The target is a DUF1344 domain-containing protein from Hyphomicrobiales.

Target sequence: MIGLVGLCSLAGLQATSAHAASVTNQNGEPHTLAVTEDGVKSELVVGAGETLTFCLTGCFITLPNGDRAALAGPESVELVGDGAIINR

Starting binder: YNYYAETVYKVAYKFLRKQGEKNPRIRRLLESGAPLEEAVKVLAEDPEYADTADIIMDALRKEA

Here is the predicted structure of the unmutated complex.
Amino acid sequence: MIGLVGLCSLAGLQATSAHAASVTNQNGEPHTLAVTEDGVKSELVVGAGETLTFCLTGCFITLPNGDRAALAGPESVELVGDGAIINR
Amino acid sequence: YNYYAETVYKVAYKFLRKQGEKNPRIRRLLESGAPLEEAVKVLAEDPEYADTADIIMDALRKEA
């Protein structure tokens, strides 16, 4: 990924490197995540075997089993069963 | 792994800072060093963000 070093308007402290989270649904049917990013609640439908990018700057997620987690951004989430494995 | 609590704090703080741009009560709480829970309570006064405030409060409590 391309990183910008010391460019743009000075407060560009938000990393320009790609550090969004990814989610891969390892199940054979679609699963839905509840995602809260920057106060915006959304539902992310991940089809069977599908990989999506989300959570660009950090977020909270709710798994189908009701468990909640915080993601800093660059995690890889694998949906398995009703839960998930989060790789950092 | 030991930074899990730090992750929850960072995500919540970033969002609360953004809300402080349009809500001076939240901004003042953050600047004064008040617990994030206080800022979350102010956020919860807005029905549009009440669910979001609950999610953040729950995450903070689980970390404790």

Every structure and binding outcome here comes from prediction, and nothing has been measured.

The first mutant changes binder lysine 62 to leucine in helix 4, where the lysine only grazes target Arg68. This substitution tends to leave predicted binding alone. Leu62 makes no lasting contact with the target, so the position probably lies too far out for a hydrophobic side chain to find a partner. The starting design remains the baseline, the best design so far and the one each new mutant is built from.

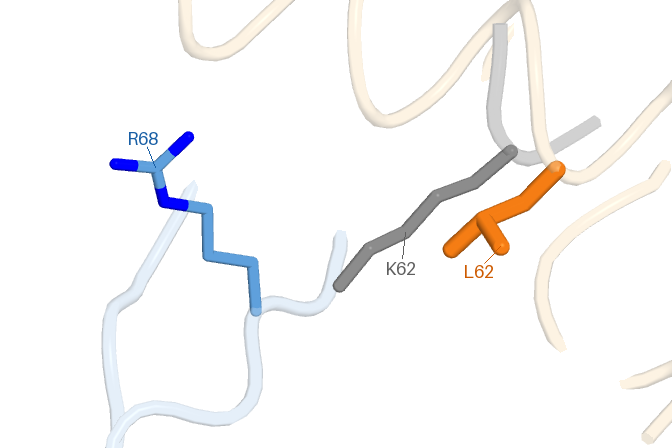
Lysine 62 to leucine beside target Arg68, with the old side chain in gray, the new one in orange and the target residue in blue. The close-ups each come from a single predicted structure, whose polar contacts are dashed; some don't hold up in repeat predictions, and the text doesn't count them.

Next come lysine 18 to phenylalanine in helix 1 and isoleucine 55 to glutamate in helix 4. Binder Lys18 brushes target Asp38, while Ile55 rests against target Phe60 and Arg68. One would expect this mutant to bind more weakly than the baseline. It cannot be placed reliably on the target, so its contacts are unknown. Putting a charge beside the Phe60 ring may be costly, although the effects of the two substitutions cannot be separated. Neither is kept.

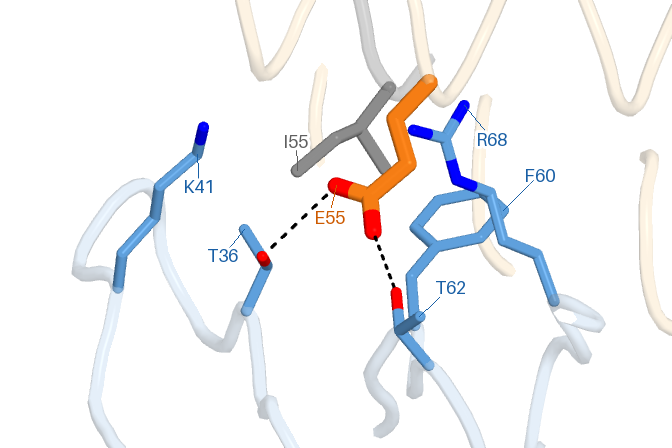
Isoleucine 55 to glutamate, with target Thr36, Lys41, Phe60, Thr62 and Arg68.

Lysine 14 to threonine is paired with isoleucine 55 to serine. Binder Lys14, in helix 1, lies against target Thr57 and hydrogen-bonds to it, and Ile55 meets target Phe60 and Arg68. The binder is now predicted to engage the target less readily, and the baseline stands. No dependable bound arrangement emerges. Both replacements are shorter, so threonine may fall short of Thr57, and serine may leave part of Phe60 uncovered.

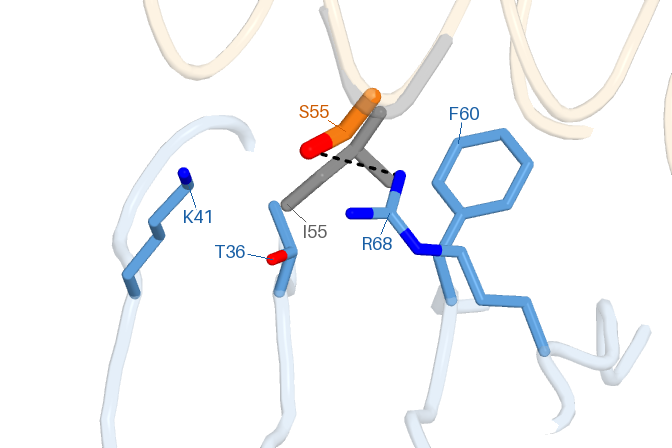
Isoleucine 55 to serine, with target Thr36, Lys41, Phe60 and Arg68.

The next mutant carries valine 11 to tyrosine and isoleucine 56 to threonine. From helix 1, binder Val11 touches target Gly58, Cys59 and Phe60, and from helix 4, Ile56 touches the same phenylalanine. Evaluated together, the substitutions hurt predicted binding and are dropped. The modelled complex is too uncertain to show new contacts. A bulky ring at position 11 could crowd the surface, while the smaller, more polar threonine could loosen the packing around Phe60.

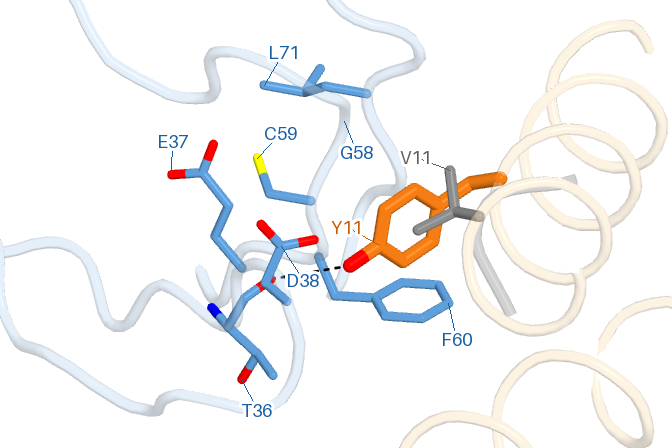
Valine 11 to tyrosine, with target Thr36, Glu37, Asp38, Gly58, Cys59, Phe60 and Leu71.

Phenylalanine 15 to tyrosine comes with isoleucine 55 to proline. Binder Phe15, in helix 1, lies over the target loop at Asp38 and Gly39, and Ile55 sits against target Phe60 and Arg68. With these substitutions, the binder is expected to hold the target less firmly, so neither carries forward. Its position on the target is unresolved. Proline lacks the backbone hydrogen that a helix needs and may distort helix 4, though the added hydroxyl at position 15 could also contribute.

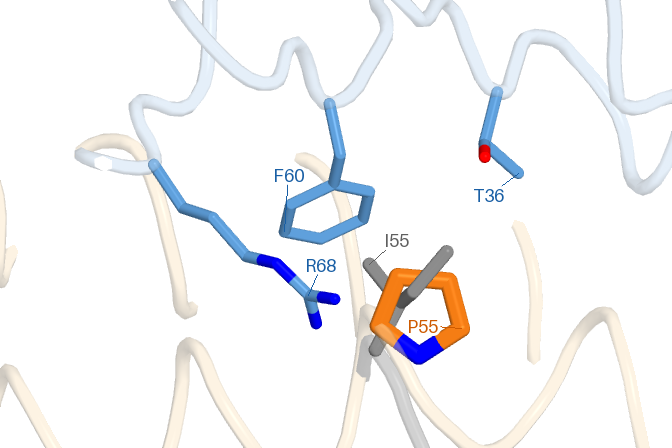
Isoleucine 55 to proline, with target Thr36, Phe60 and Arg68.

Consider alanine 59 to leucine in helix 4, where the binder's small methyl group only just reaches target Phe60. This substitution greatly improves predicted binding. Leu59 settles against target Phe60, Arg68, Ala69 and Ala70, while binder Val11 loses its contact with target Gly58. The longer hydrophobic side chain probably fills space over the target's strands that alanine leaves empty, and leucine also suits a helix. This mutant becomes the baseline.

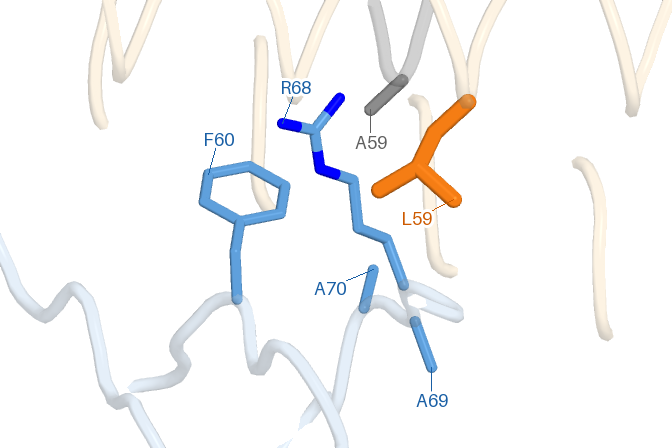
Alanine 59 to leucine, with target Phe60, Arg68, Ala69 and Ala70.

On the Leu59 background, valine 11 to tryptophan is tried alone. Binder Val11 here contacts target Cys59 and Phe60. One would expect the mutant to bind far more weakly than the baseline. The prediction gives no trustworthy placement, but the likely problem is that a large, rigid indole does not fit where valine sits close against the target strand. The earlier loss with Tyr11 is consistent with that reading. Tryptophan is not kept.

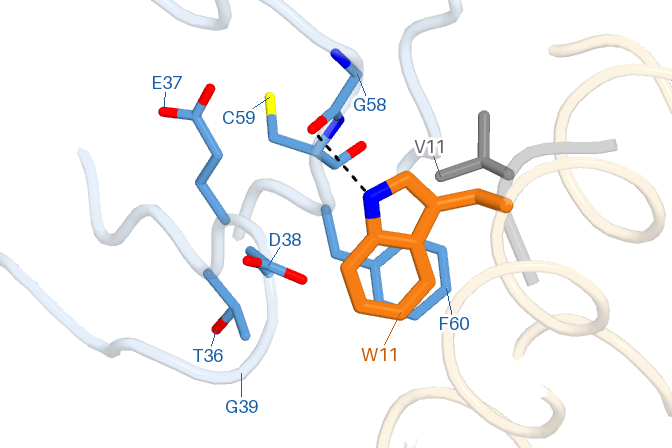
Valine 11 to tryptophan, with target Thr36, Glu37, Asp38, Gly39, Gly58, Cys59 and Phe60.

Tyrosine 49 to asparagine is combined with isoleucine 55 to glutamate. Tyr49, in a binder loop, leans on target Gly39, and Ile55 contacts target Phe60 and Arg68. The binder now binds less readily in the prediction, and the baseline is unchanged. Asn49 has no stable partner. Glu55 hydrogen-bonds to target Thr36 and still touches Arg68, but it leaves Phe60, and binder Asp54 loses its salt bridge to Arg68. The new hydrogen bond apparently does not repay the lost packing.

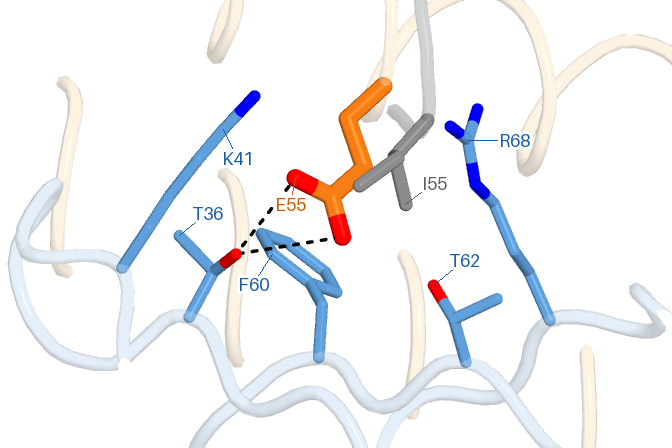
Isoleucine 55 to glutamate, shown among target Thr36, Lys41, Phe60, Thr62 and Arg68.

At the binder's amino terminus, tyrosine 1 to serine accompanies tyrosine 4 to glutamate. Tyr1 has no persistent target contact, while Tyr4, in helix 1, lies against target Arg88. On evaluation, the pair helps computed binding by a large margin. Ser1 stays clear of the target and Glu4 only skims Arg88, so the contacts do not explain the gain. A negative charge near the arginine may be favorable, but neither substitution is tested alone. Both join Leu59 in the baseline.

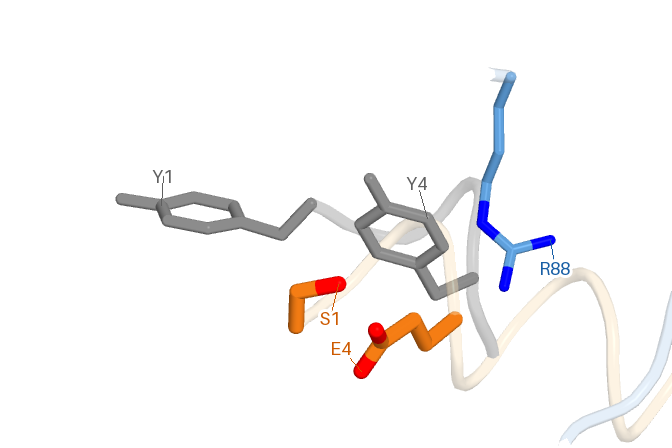
Tyrosine 4 to glutamate and tyrosine 1 to serine, with target Arg88.

Asparagine 2 to serine alters the start of helix 1, where binder Asn2 makes no regular contact with the target. With this substitution, the binder is predicted to hold the target about as firmly. Ser2 finds no partner either, as seems reasonable for an exchange of small polar residues off the interface. The baseline keeps Asn2.

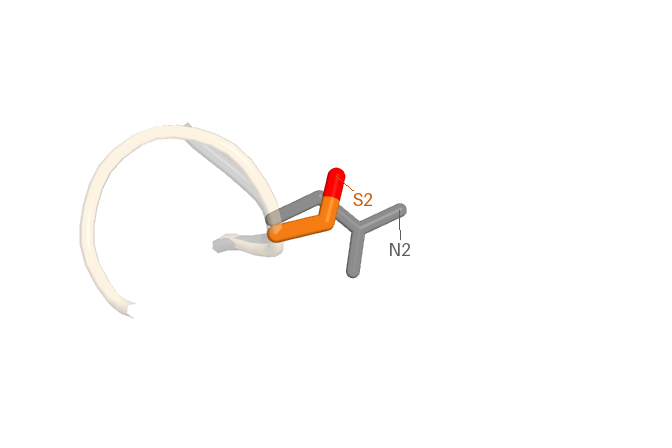
Asparagine 2 to serine, with no target residue near enough to be drawn.

Now consider phenylalanine 15 to methionine with glutamate 48 to threonine. Binder Phe15 covers target Asp38 and Gly39, and the binder's loop residue Glu48 lightly touches Gly39. The pair tends to worsen predicted binding and is set aside. Met15 keeps the loop contacts and adds target Phe60, while Thr48 has no consistent contact. Binder Lys14 gains a salt bridge to target Asp38 and a hydrogen bond to Thr57, and binder Val11 loses touch with target Ala70. These shifts do not clearly explain the loss, although a flat ring may suit the Gly39 loop better than flexible methionine.

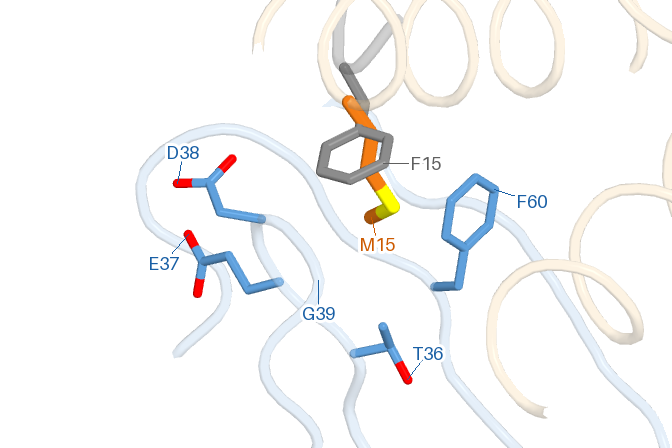
Phenylalanine 15 to methionine, with target Thr36, Glu37, Asp38, Gly39 and Phe60.

Threonine 7 to tyrosine and lysine 14 to threonine both fall in helix 1. Binder Thr7 nestles against target Ala70, Leu71 and Ala72, and Lys14 hydrogen-bonds to the backbone of target Thr57. One would expect weaker binding than with the baseline, which stays in place. Tyr7 touches target Ala72 and Arg88 but no longer Ala70 or Leu71, and Thr14 is out of steady contact. Binder Glu4 gains a salt bridge to Arg88, which apparently cannot offset a poorer fit at position 7, the shorter reach at position 14, or both.

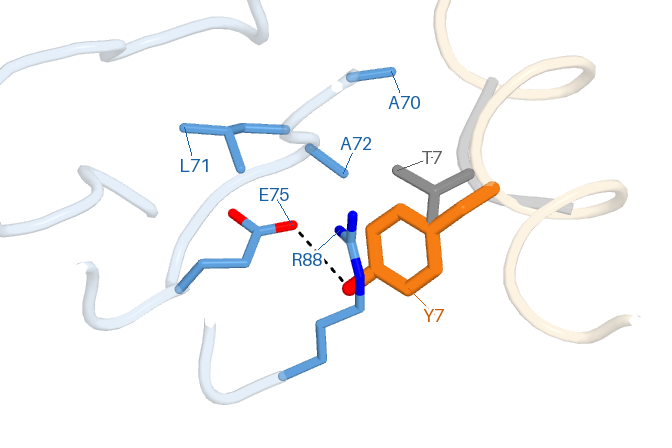
Threonine 7 to tyrosine, with target Ala70, Leu71, Ala72, Glu75 and Arg88.

Aspartate 54 to glutamine replaces a residue in binder helix 4 that forms a salt bridge with target Arg68. The binder is predicted to bind much as before. Gln54 makes no sustained contact, which suggests that this bridge is dispensable, perhaps because binder Asp58 also pairs with Arg68. The baseline retains Asp54.

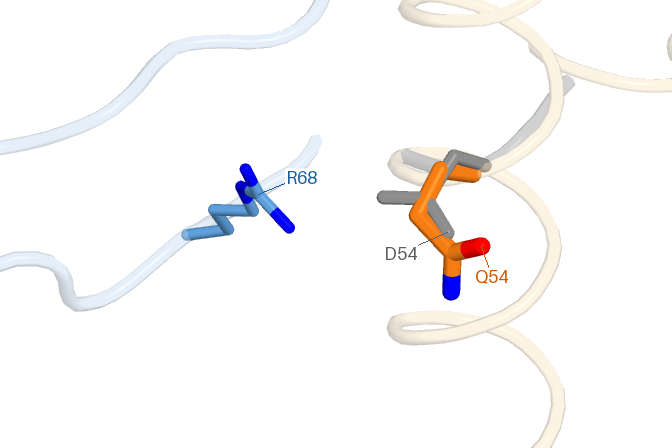
Aspartate 54 to glutamine, with target Arg68.

Alanine 12 to serine in helix 1 is paired with aspartate 58 to asparagine in helix 4. Binder Ala12 sits at the fringe of target Phe60, and Asp58 forms a salt bridge with target Arg68. Evaluated together, they neither help nor hurt computed binding appreciably, and they are not adopted. Ser12 remains marginal to Phe60, and Asn58 only brushes Arg68. This bridge also seems expendable, at least while Asp54 is present.

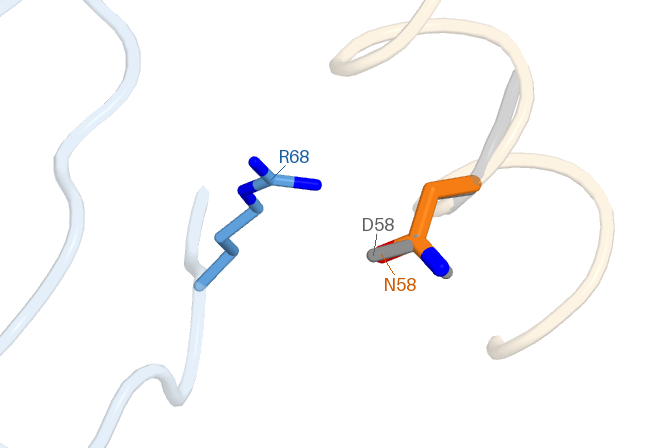
Aspartate 58 to asparagine, with target Arg68.

Aspartate 54 to proline returns to the binder's other salt bridge with target Arg68. With this substitution, the modelled binder holds the target less firmly, and the baseline is kept. Pro54 makes only glancing contact with Arg68. Since glutamine gives up the same bridge without an evident penalty, the likelier cause is that proline disturbs helix 4 right beside Ile55 and Ile56.

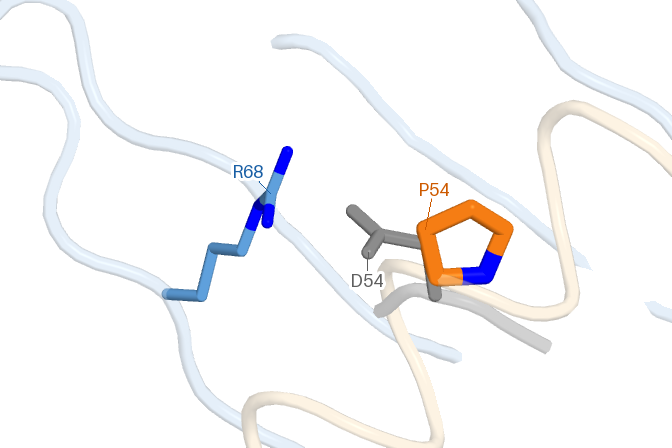
Aspartate 54 to proline, with target Arg68.

Consider tyrosine 3 to glutamate with valine 11 to glutamine, both in helix 1. In the current baseline, binder Tyr3 grazes target Arg88, and Val11 contacts target Gly58, Cys59, Phe60, Ala70 and Ala72. The pair tends to improve predicted binding, and both substitutions are kept. Glu3 lies against Arg88, while Gln11 runs along Phe60, Ala70, Leu71 and Ala72, leaving Gly58 and Cys59. Slender, flexible glutamine may follow a surface that large rings cannot, and glutamate may benefit from the arginine's charge. Either could account for the gain.

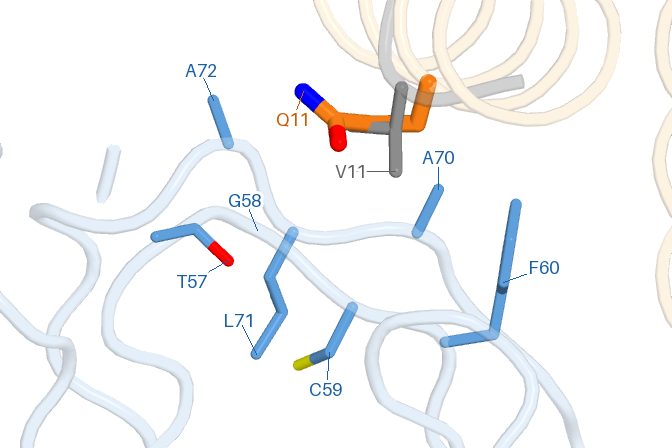
Valine 11 to glutamine, with target Thr57, Gly58, Cys59, Phe60, Ala70, Leu71 and Ala72.

This last mutant is the best design overall. It differs from the start at Ser1, Glu3, Glu4, Gln11 and Leu59, and it is predicted to bind far better, with a confidently modelled interface.

Final binder: SNEEAETVYKQAYKFLRKQGEKNPRIRRLLESGAPLEEAVKVLAEDPEYADTADIIMDLLRKEA

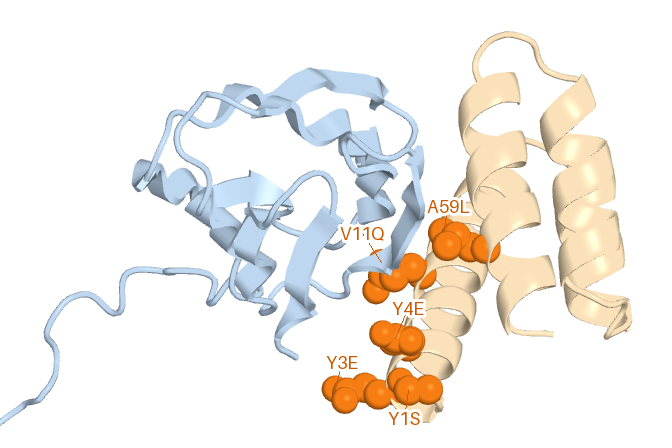
The whole final complex, with the target in pale blue, the binder in pale orange and the side chains that differ from the start as orange spheres.

The predictions favor a binder that covers target Phe60 and the neighboring strand around Arg68 with aliphatic side chains from helix 4. Leu59 is the clearest single gain. Ile55 and Ile56 complete the patch, and every mutant that replaces either fares worse, though always alongside a second substitution. On helix 1, the favored set is a compact Thr7 and a flexible Gln11 against target Ala70 to Ala72, a long Lys14 reaching target Thr57, and Phe15 over target Asp38 and Gly39, joined at Gly39 by the binder's loop residue Tyr49.

At the rim, the better designs carry glutamate at binder positions 3 and 4 near target Arg88, although neither is tested alone. Binder Lys18 and Asp51 pair with target Asp38 and Lys41, respectively, in the final model. Binder Asp54 and Asp58 both pair with target Arg68, and either charge can go with little predicted effect, while positions 2 and 62 tolerate the substitutions tried. The predictions argue against large aromatic rings at position 11 and possibly 7, polar or charged replacements at 55 and 56, and proline within helix 4.